# A nanobody against a halobacterial Pcc1-like subunit

The surface this nanobody covers has two parts: a helix, and the edge of a neighboring β-strand. Both belong to the target, the Pcc1-like subunit of the KEOPS complex from Halobacteria. Every structure and outcome here is a computed prediction, and none comes from an experiment.

Target sequence: MARAHDAVLSFSFEDERRARIVERSVRPEVGQIAGDRTTASLDREGETVTVTVSADDLVALRAGINTWSTLVSVGERADAVATGRY

Starting nanobody: QVQLVESGGGLVQPGGSLRLSCAASGFTLRTYFIGWFRQDPGKEREFVAALIRNTDKEAYADSVKGRFTISRDNAKNTLYLQMNNPKPEDTAVYYCARARTSDPDDVDEGLAYWGQGTQVTVSS

The two are predicted to dock like this:
Amino acid sequence: MARAHDAVLSFSFEDERRARIVERSVRPEVGQIAGDRTTASLDREGETVTVTVSADDLVALRAGINTWSTLVSVGERADAVATGRY
Amino acid sequence: QVQLVESGGGLVQPGGSLRLSCAASGFTLRTYFIGWFRQDPGKEREFVAALIRNTDKEAYADSVKGRFTISRDNAKNTLYLQMNNPKPEDTAVYYCARARTSDPDDVDEGLAYWGQGTQVTVSS
Repeated sequence: MARAHDAVLSFSFEDERRARIVERSVRPEVGQIAGDRTTASLDREGETVTVTVSADDLVALRAGINTWSTLVSVGERADAVATGRY
Repeated sequence: QVQLVESGGGLVQPGGSLRLSCAASGFTLRTYFIGWFRQDPGKEREFVAALIRNTDKEAYADSVKGRFTISRDNAKNTLYLQMNNPKPEDTAVYYCARARTSDPDDVDEGLAYWGQGTQVTVSS
């Protein structure tokens, strides 16, 4: 079913390696965070990871934007800790 | 008292540009989810772009990504929407709106504060 609203979130990283690591850490969540009112898709091109959130209403869209922004930030921080970067 | 006042609307030709402003009072823009929405008569409001609280992260509807840019001026407490290369389908009343609370985990709360709107018309 097509959802009424979408939002595209773009996250640029310093290089492709970092983008790929963050993509891999977030991709398992794409099918698992689905609610009744939202879906998401994930794409990476070069150093940019893109999350597209689709939602039934604006409340759900705002929640999806916040959730996916947080997930990408967590993935980015995990990479920084693993590599000794802060 | 929370107020949002949009301005900058008008007639624009396809391929031109227009910048909308949303002057905010009664709260600090940076601490809330805030964004631009639009509505044609008889249709539901549609998301256009938003800034995520306490960050510089931006979200855009797919239909405007790459053409519109959202920004804010914290010193003036004003939100902007730069509309480049507008198309006739961008014709609508544009509203800025803020979430009811600053808590990002409060997902059941809607967009509670809306401005009066500013009309943008893109000639065909």

Residues are numbered sequentially along each chain, without an antibody numbering scheme. At the start, binder F33 lies against target R62 and I65 on the helix, while binder Y60 forms a backbone hydrogen bond with target V8 on the strand. All swaps are in the binder, and each mutant is compared with the parent sequence, the best design up to that point.

## CDR1 and CDR2 against the helix and strand

Problem: What happens when CDR2 takes the swaps I52V and K57T?

Solution: The mutant comes out ahead in the prediction and becomes the parent sequence. Valine keeps isoleucine's contact with target S69 but gives up target I65, and threonine replaces lysine against target F11. A short, uncharged side chain may suit that aromatic ring better, though the two swaps cannot be separated.

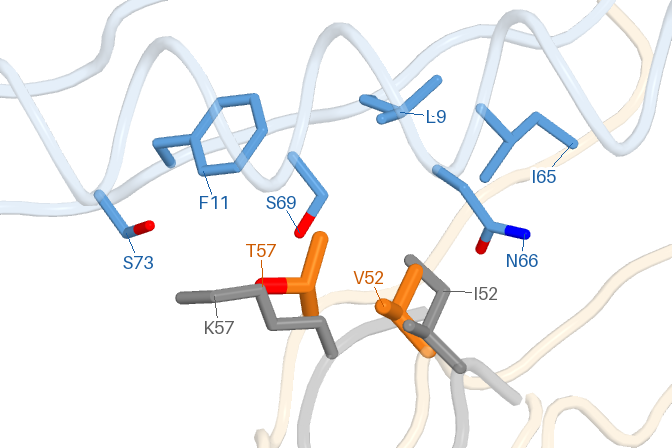
I52V and K57T near target F11, I65 and S69, with old side chains gray, new ones orange and target residues blue. In every panel, a dashed line is a polar contact in that particular model; the discussion ignores those that don't recur across predictions.

Problem: How does F33I in CDR1 fare alongside V52A?

Solution: It falls far behind in the prediction. The parent's F33 rests on target R62 and I65, and its V52 on target S69, but the mutant has no reliable placement. Both swaps shrink hydrophobic side chains, which may leave the helix poorly covered.

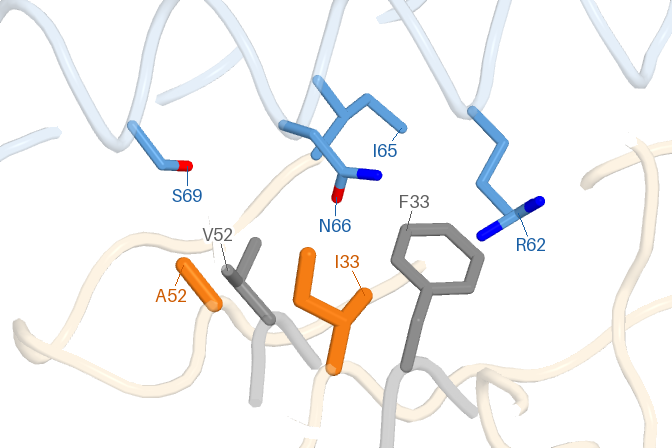
F33I and V52A beside target R62, I65 and S69.

Problem: What about F33L, paired with P104L in CDR3?

Solution: This pair is computed to be strongly unfavorable, and the model cannot settle on a complex. Leucine lacks the flat face that F33 offers target R62 and I65. The other swap removes a proline that touches target N66 and probably stiffens the loop.

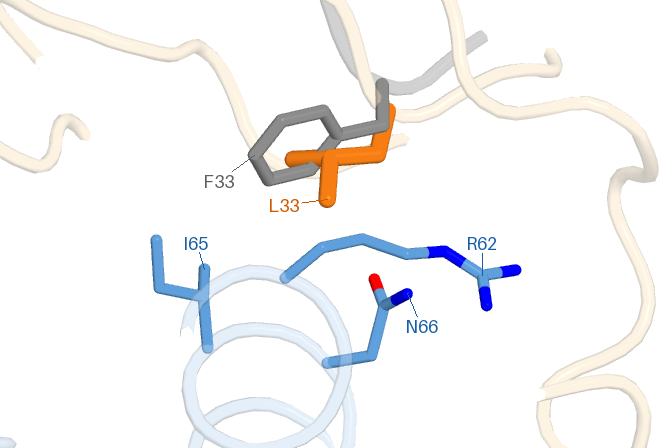
F33L near target R62, I65 and N66.

Problem: Does F33M, together with E58R in CDR2, help or hurt?

Solution: The swaps are predicted to weaken binding. Methionine still reaches target R62 and I65, and binder position 58 only grazes target V8, L9 and S10, before and after. However, binder K65 loses its hydrogen bond to target S10, perhaps disturbed by the charge reversal at 58.

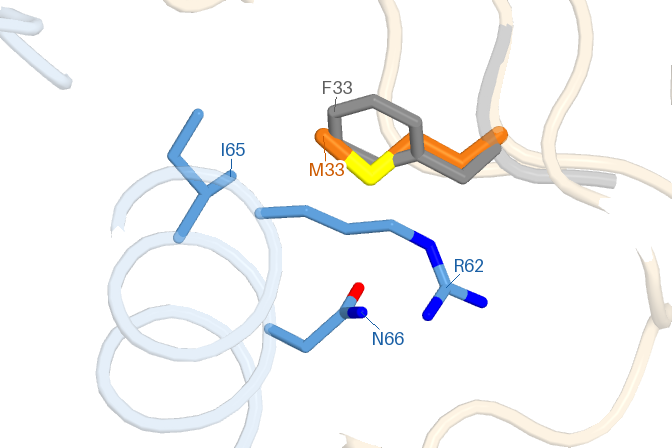
F33M with target R62, I65 and N66.

Problem: Where do F33W and the CDR2 swap A59M lead?

Solution: They leave the mutant far behind in the prediction, with no dependable binding geometry. Binder A59 sits against target L9 and I65, between strand and helix, and F33 also touches that isoleucine. Enlarging both may crowd this spot.

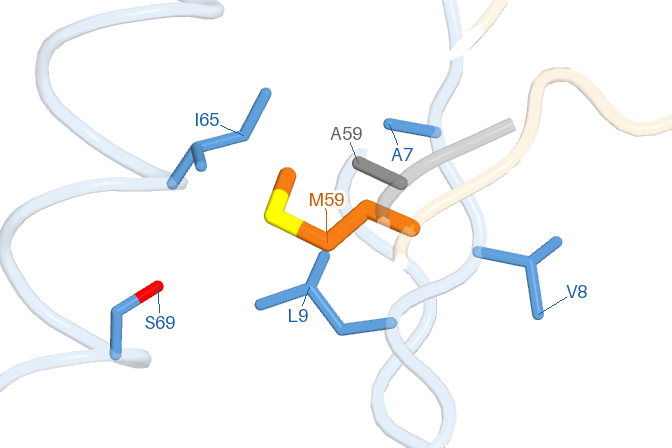
A59M among target A7, L9 and I65.

Problem: What is the effect of A59V with P104E?

Solution: Predicted binding weakens sharply, and the binder's position becomes uncertain. Valine branches close to the backbone, where alanine fits against target L9 and I65. Glutamate replaces proline's ring beside target N66 with a flexible, charged chain. Either could be responsible.

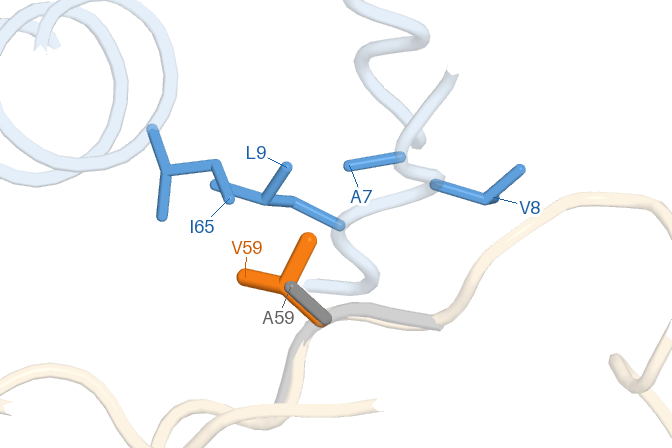
A59V superimposed on the parent's pose, near target L9 and I65.

Problem: How do E58W and P104L compare with the parent sequence?

Solution: They are computed to be unfavorable. Tryptophan skims target V8, L9 and S10 much as glutamate does, and leucine keeps proline's contact with target N66. The bond from binder K65 to target S10 disappears again, suggesting that E58 helps position the lysine. Since P104L permits a defined complex here, it probably does not alone explain the collapse alongside F33L.

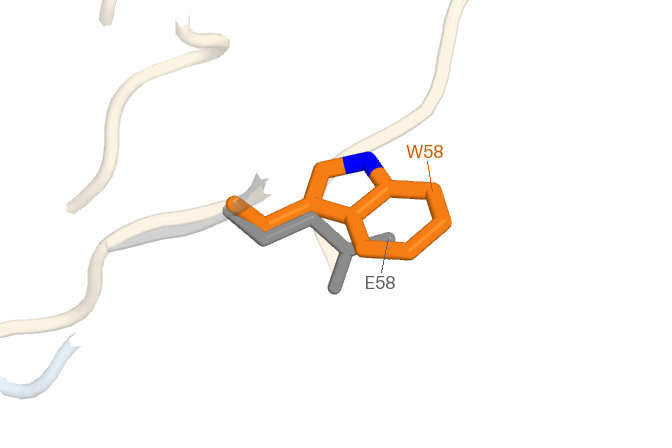
E58W, with no target residue close enough to be drawn.

Problem: What follows from F33Y and T57A?

Solution: The prediction is essentially unchanged, so the parent sequence stays. Tyrosine preserves the ring's packing on target R62 and I65, while alanine makes only a faint contact with target F11, where threonine packs. Both swaps may be tolerated, or their effects may cancel.

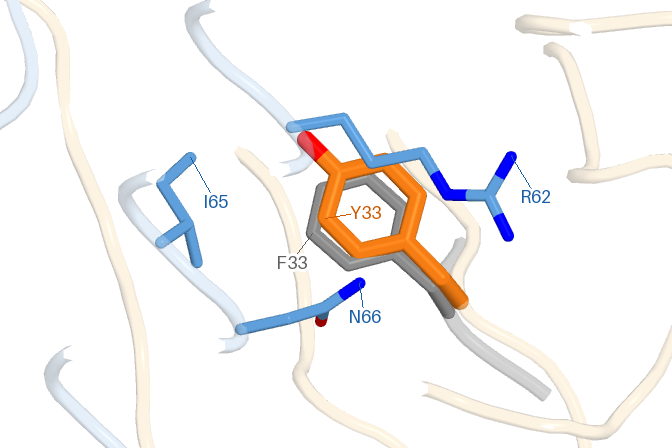
F33Y next to target R62, I65 and N66.

## Around target R62

Problem: What do A99L and L111T, both in CDR3, do to the design?

Solution: The pair is computed to be very unfavorable, and no convincing complex emerges. Binder A99 packs on target R62, possibly leaving no room for leucine. Binder L111 hardly touches that arginine, but a polar replacement could unsettle the loop's own packing.

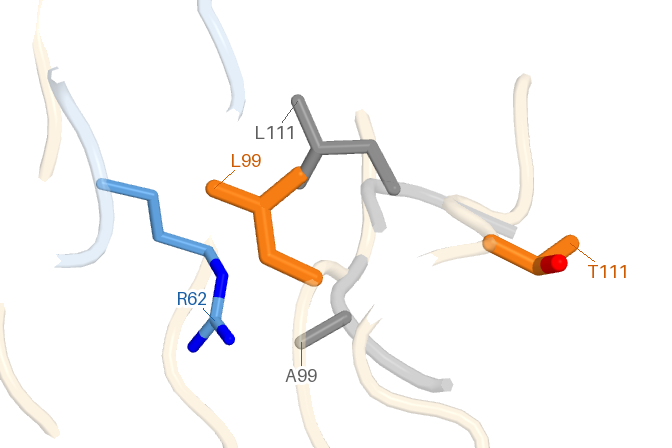
A99L and L111T overlaid on the parent's pose, with target R62.

Problem: How does F33Y fare when joined by E109Q in CDR3?

Solution: This mutant is predicted to strengthen binding, and both swaps enter the parent sequence. Tyrosine keeps the contacts with target R62 and I65. Whereas the parent's E109 only brushes target R62, glutamine hydrogen-bonds to it, including through the backbone, and to target N66, and packs on target R62 and A63. Binder G110 also gains a backbone hydrogen bond to target R62.

An amide can both donate and accept hydrogen bonds, which may suit this polar patch. The new contacts point toward Q109, although it is never tried alone.

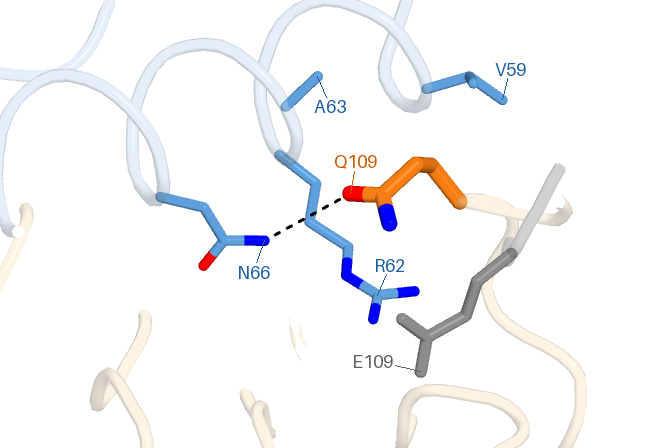
E109Q with target R62, A63 and N66.

Problem: What comes of T57L in CDR2 with T101I in CDR3?

Solution: The mutant drops far behind in the prediction and lacks a trustworthy placement. Binder T57 packs on target F11, whereas T101 is only marginally in contact with target R62. Leucine may be awkward there, but size alone is a doubtful explanation, since the longer lysine fits in the starting design.

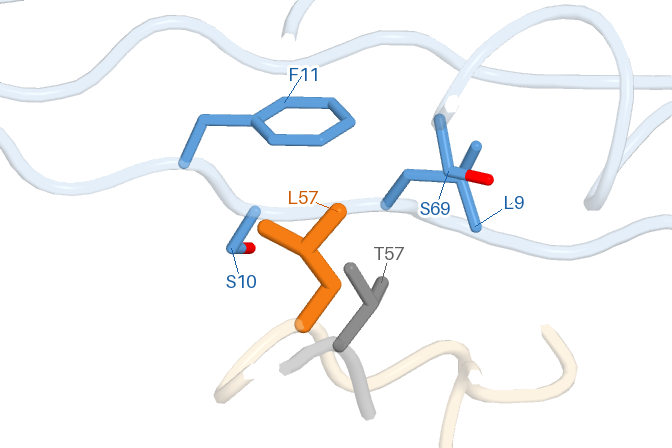
T57L near target L9, S10 and F11.

Problem: How does the design respond to Y33P and G110A?

Solution: Binding is predicted to weaken greatly, and the complex is no longer well defined. Proline removes the aromatic ring from target R62 and I65 and constrains the binder's backbone. Alanine may disfavor the conformation that lets G110 hydrogen-bond to target R62.

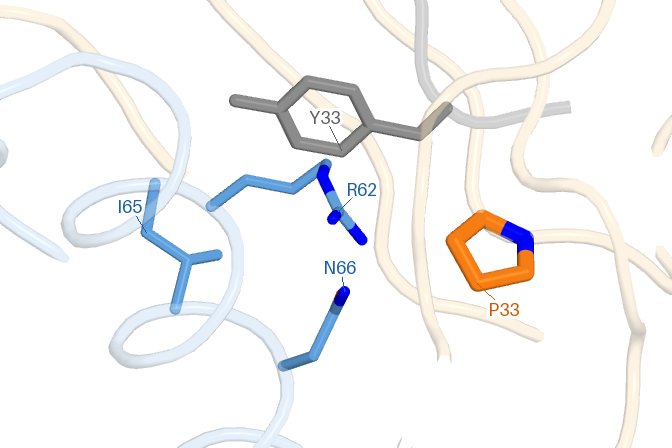
Y33P beside target R62, I65 and N66.

## The binder's loops across the site

Problem: What is the result of combining A59L with D108N in CDR3?

Solution: The combination is computed to be heavily unfavorable, with no secure orientation on the target. Binder D108 has little contact with target R62, though its charge could matter. Leucine is another enlargement of A59 against target L9 and I65, which strengthens the suspicion that space there is tight.

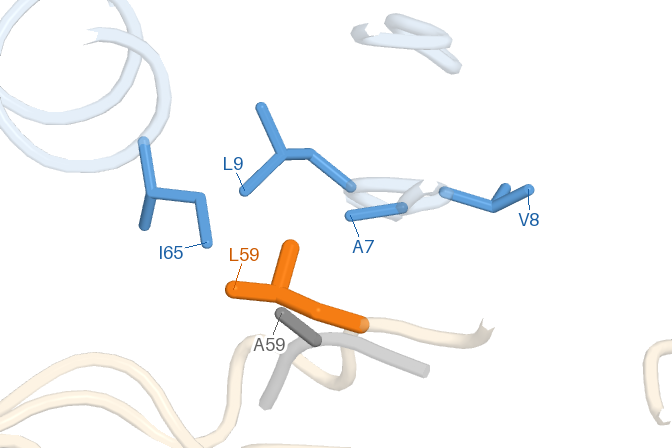
A59L among target A7, L9 and I65.

Problem: How about E58Q with R100F in CDR3?

Solution: This mutant comes out far behind in the prediction. Glutamine stays at the fringe of target V8, L9 and S10. Binder R100 lightly touches target R62, while phenylalanine finds no lasting contact. More tellingly, binder Q109 loses its hydrogen bonds and packing with target R62, so R100 may help hold CDR3 in shape.

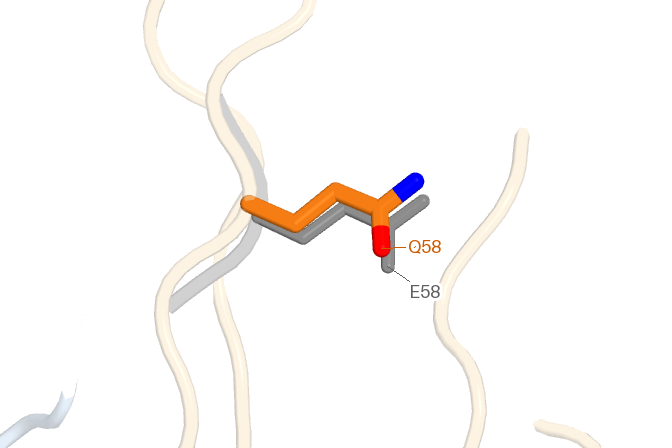
E58Q, with no target residue near enough to appear.

Problem: What happens with V52A and A59Q, both in CDR2?

Solution: A large loss of binding is predicted, and the pose is unresolved. In this parent, V52 only skirts target I65, N66 and S69. Glutamine brings bulk and polarity to where A59 meets the hydrophobic target L9 and I65, making it the likelier cause, though unproven.

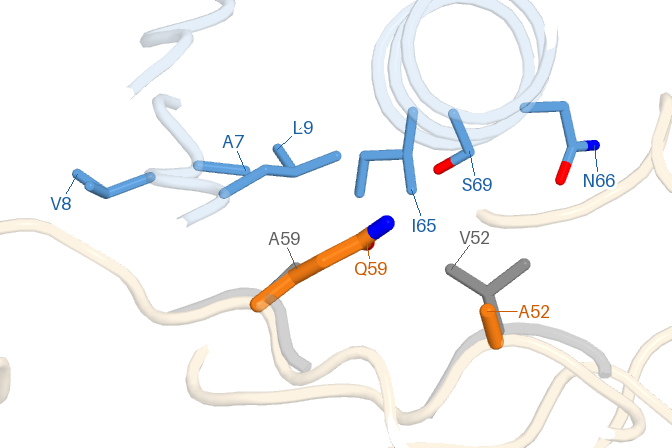
A59Q and V52A placed on the parent's pose, near target L9, I65 and S69.

Problem: Where does Y33P land when its partner is T101A?

Solution: It lands far behind in the prediction, without a credible complex. Binder T101 makes little contact with target R62, whereas Y33 packs on both target R62 and I65. The same result with a different partner casts suspicion on the proline.

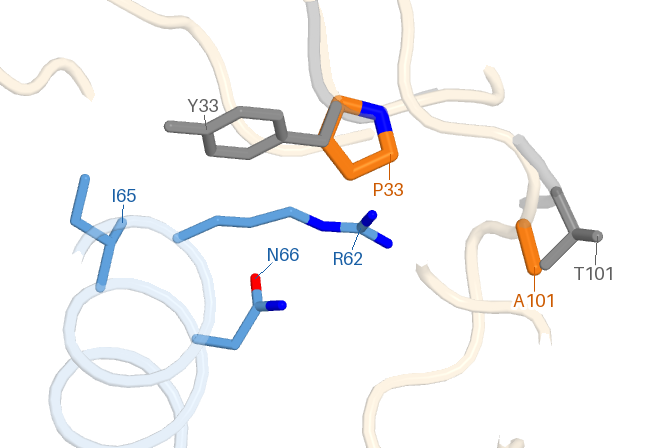
Y33P and T101A mapped onto the parent's pose, with target R62, I65 and N66.

Problem: What do the CDR3 swaps A99V and G110E bring?

Solution: They are predicted to weaken binding markedly. Valine still packs on target R62, but glutamate loses glycine's backbone hydrogen bond to it and merely grazes target V59. A gained contact between binder D62 and target V8 does not compensate. The loop may need glycine's flexibility to make that bond.

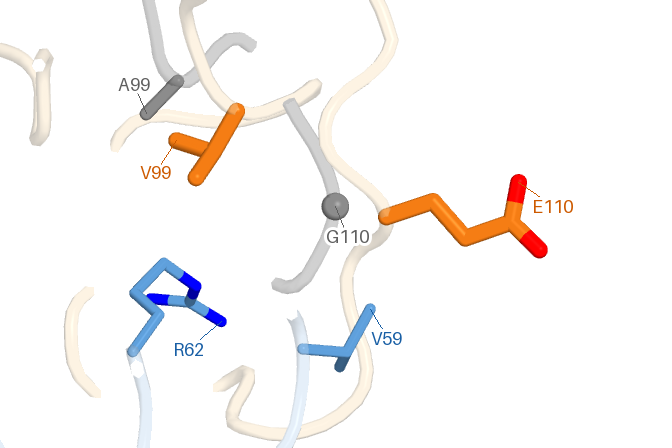
G110E and A99V near target V59 and R62.

Problem: How does A99I fare with D108A?

Solution: The computed effect is strongly unfavorable, and the binder finds no clear seat. Isoleucine adds bulk where A99 meets target R62, while alanine removes a negative charge at the edge of that arginine's reach. Crowding would fit all the swaps at 99, but each has a companion.

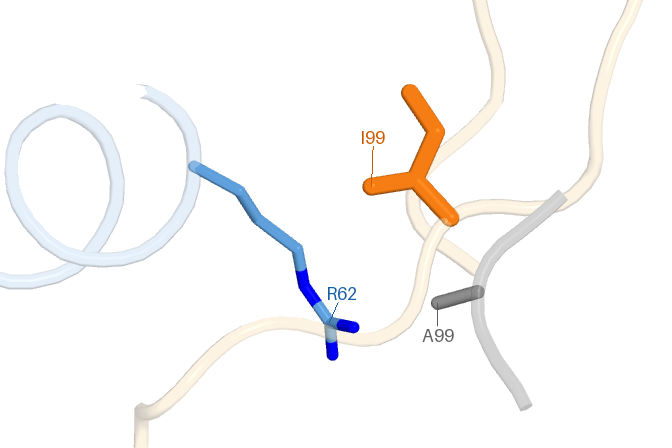
A99I set onto the parent's pose, beside target R62.

Problem: What is the effect of R53Q and N54D in CDR2?

Solution: The mutant comes out ahead in the prediction and becomes the parent sequence. Neither original residue holds a consistent contact with the target. Q53 now hydrogen-bonds to target N66, a natural pairing of two amides, while D54 remains unengaged. The bond is a plausible cause, although the more negative loop could also contribute.

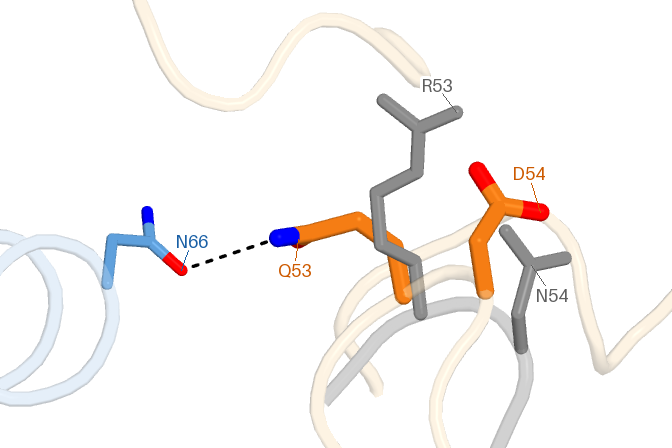
R53Q and N54D with target N66.

## The whole interface

That last mutant is the best design overall. It carries F33Y, I52V, R53Q, N54D, K57T and E109Q, and comes out far ahead of the start, with a confidently predicted interface.

Final nanobody: QVQLVESGGGLVQPGGSLRLSCAASGFTLRTYYIGWFRQDPGKEREFVAALVQDTDTEAYADSVKGRFTISRDNAKNTLYLQMNNPKPEDTAVYYCARARTSDPDDVDQGLAYWGQGTQVTVSS

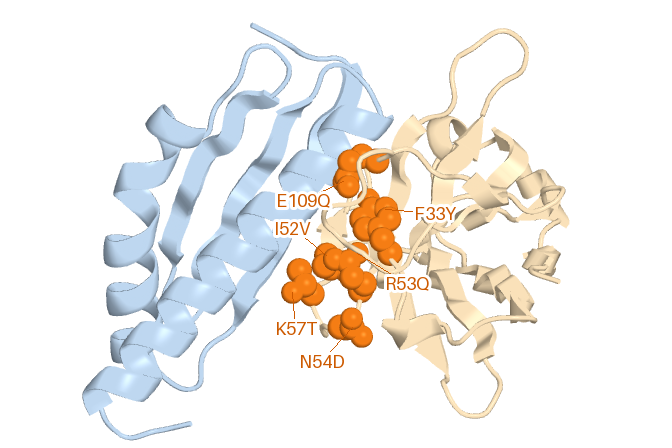
The final complex, with the target pale blue, the binder pale orange and side chains that differ from the start as orange spheres.

On the helix, the predictions favor phenylalanine or tyrosine at binder position 33 against target R62 and I65, and valine at 52 against target S69. They favor hydrogen bonding around target R62 and N66, supplied by binder Q53 and Q109 and the backbones of P104 and G110.

Along the strand, they favor a small A59 against target L9 and I65, and a compact T57 against target L9 and F11. Binder Y60, D62 and K65 hydrogen-bond to target V8, D6 and S10 respectively, while binder F37 covers target L58 and binder F47 covers target A7, L61 and I65. These framework positions are never varied, so their importance is inferred from contacts alone.

With the caution that every swap comes in a pair, the predictions argue against enlarging binder A59 or A99, putting a nonaromatic residue or tryptophan at 33, and replacing G110. They also favor keeping binder E58 and R100, which scarcely touch the target but may support residues that do.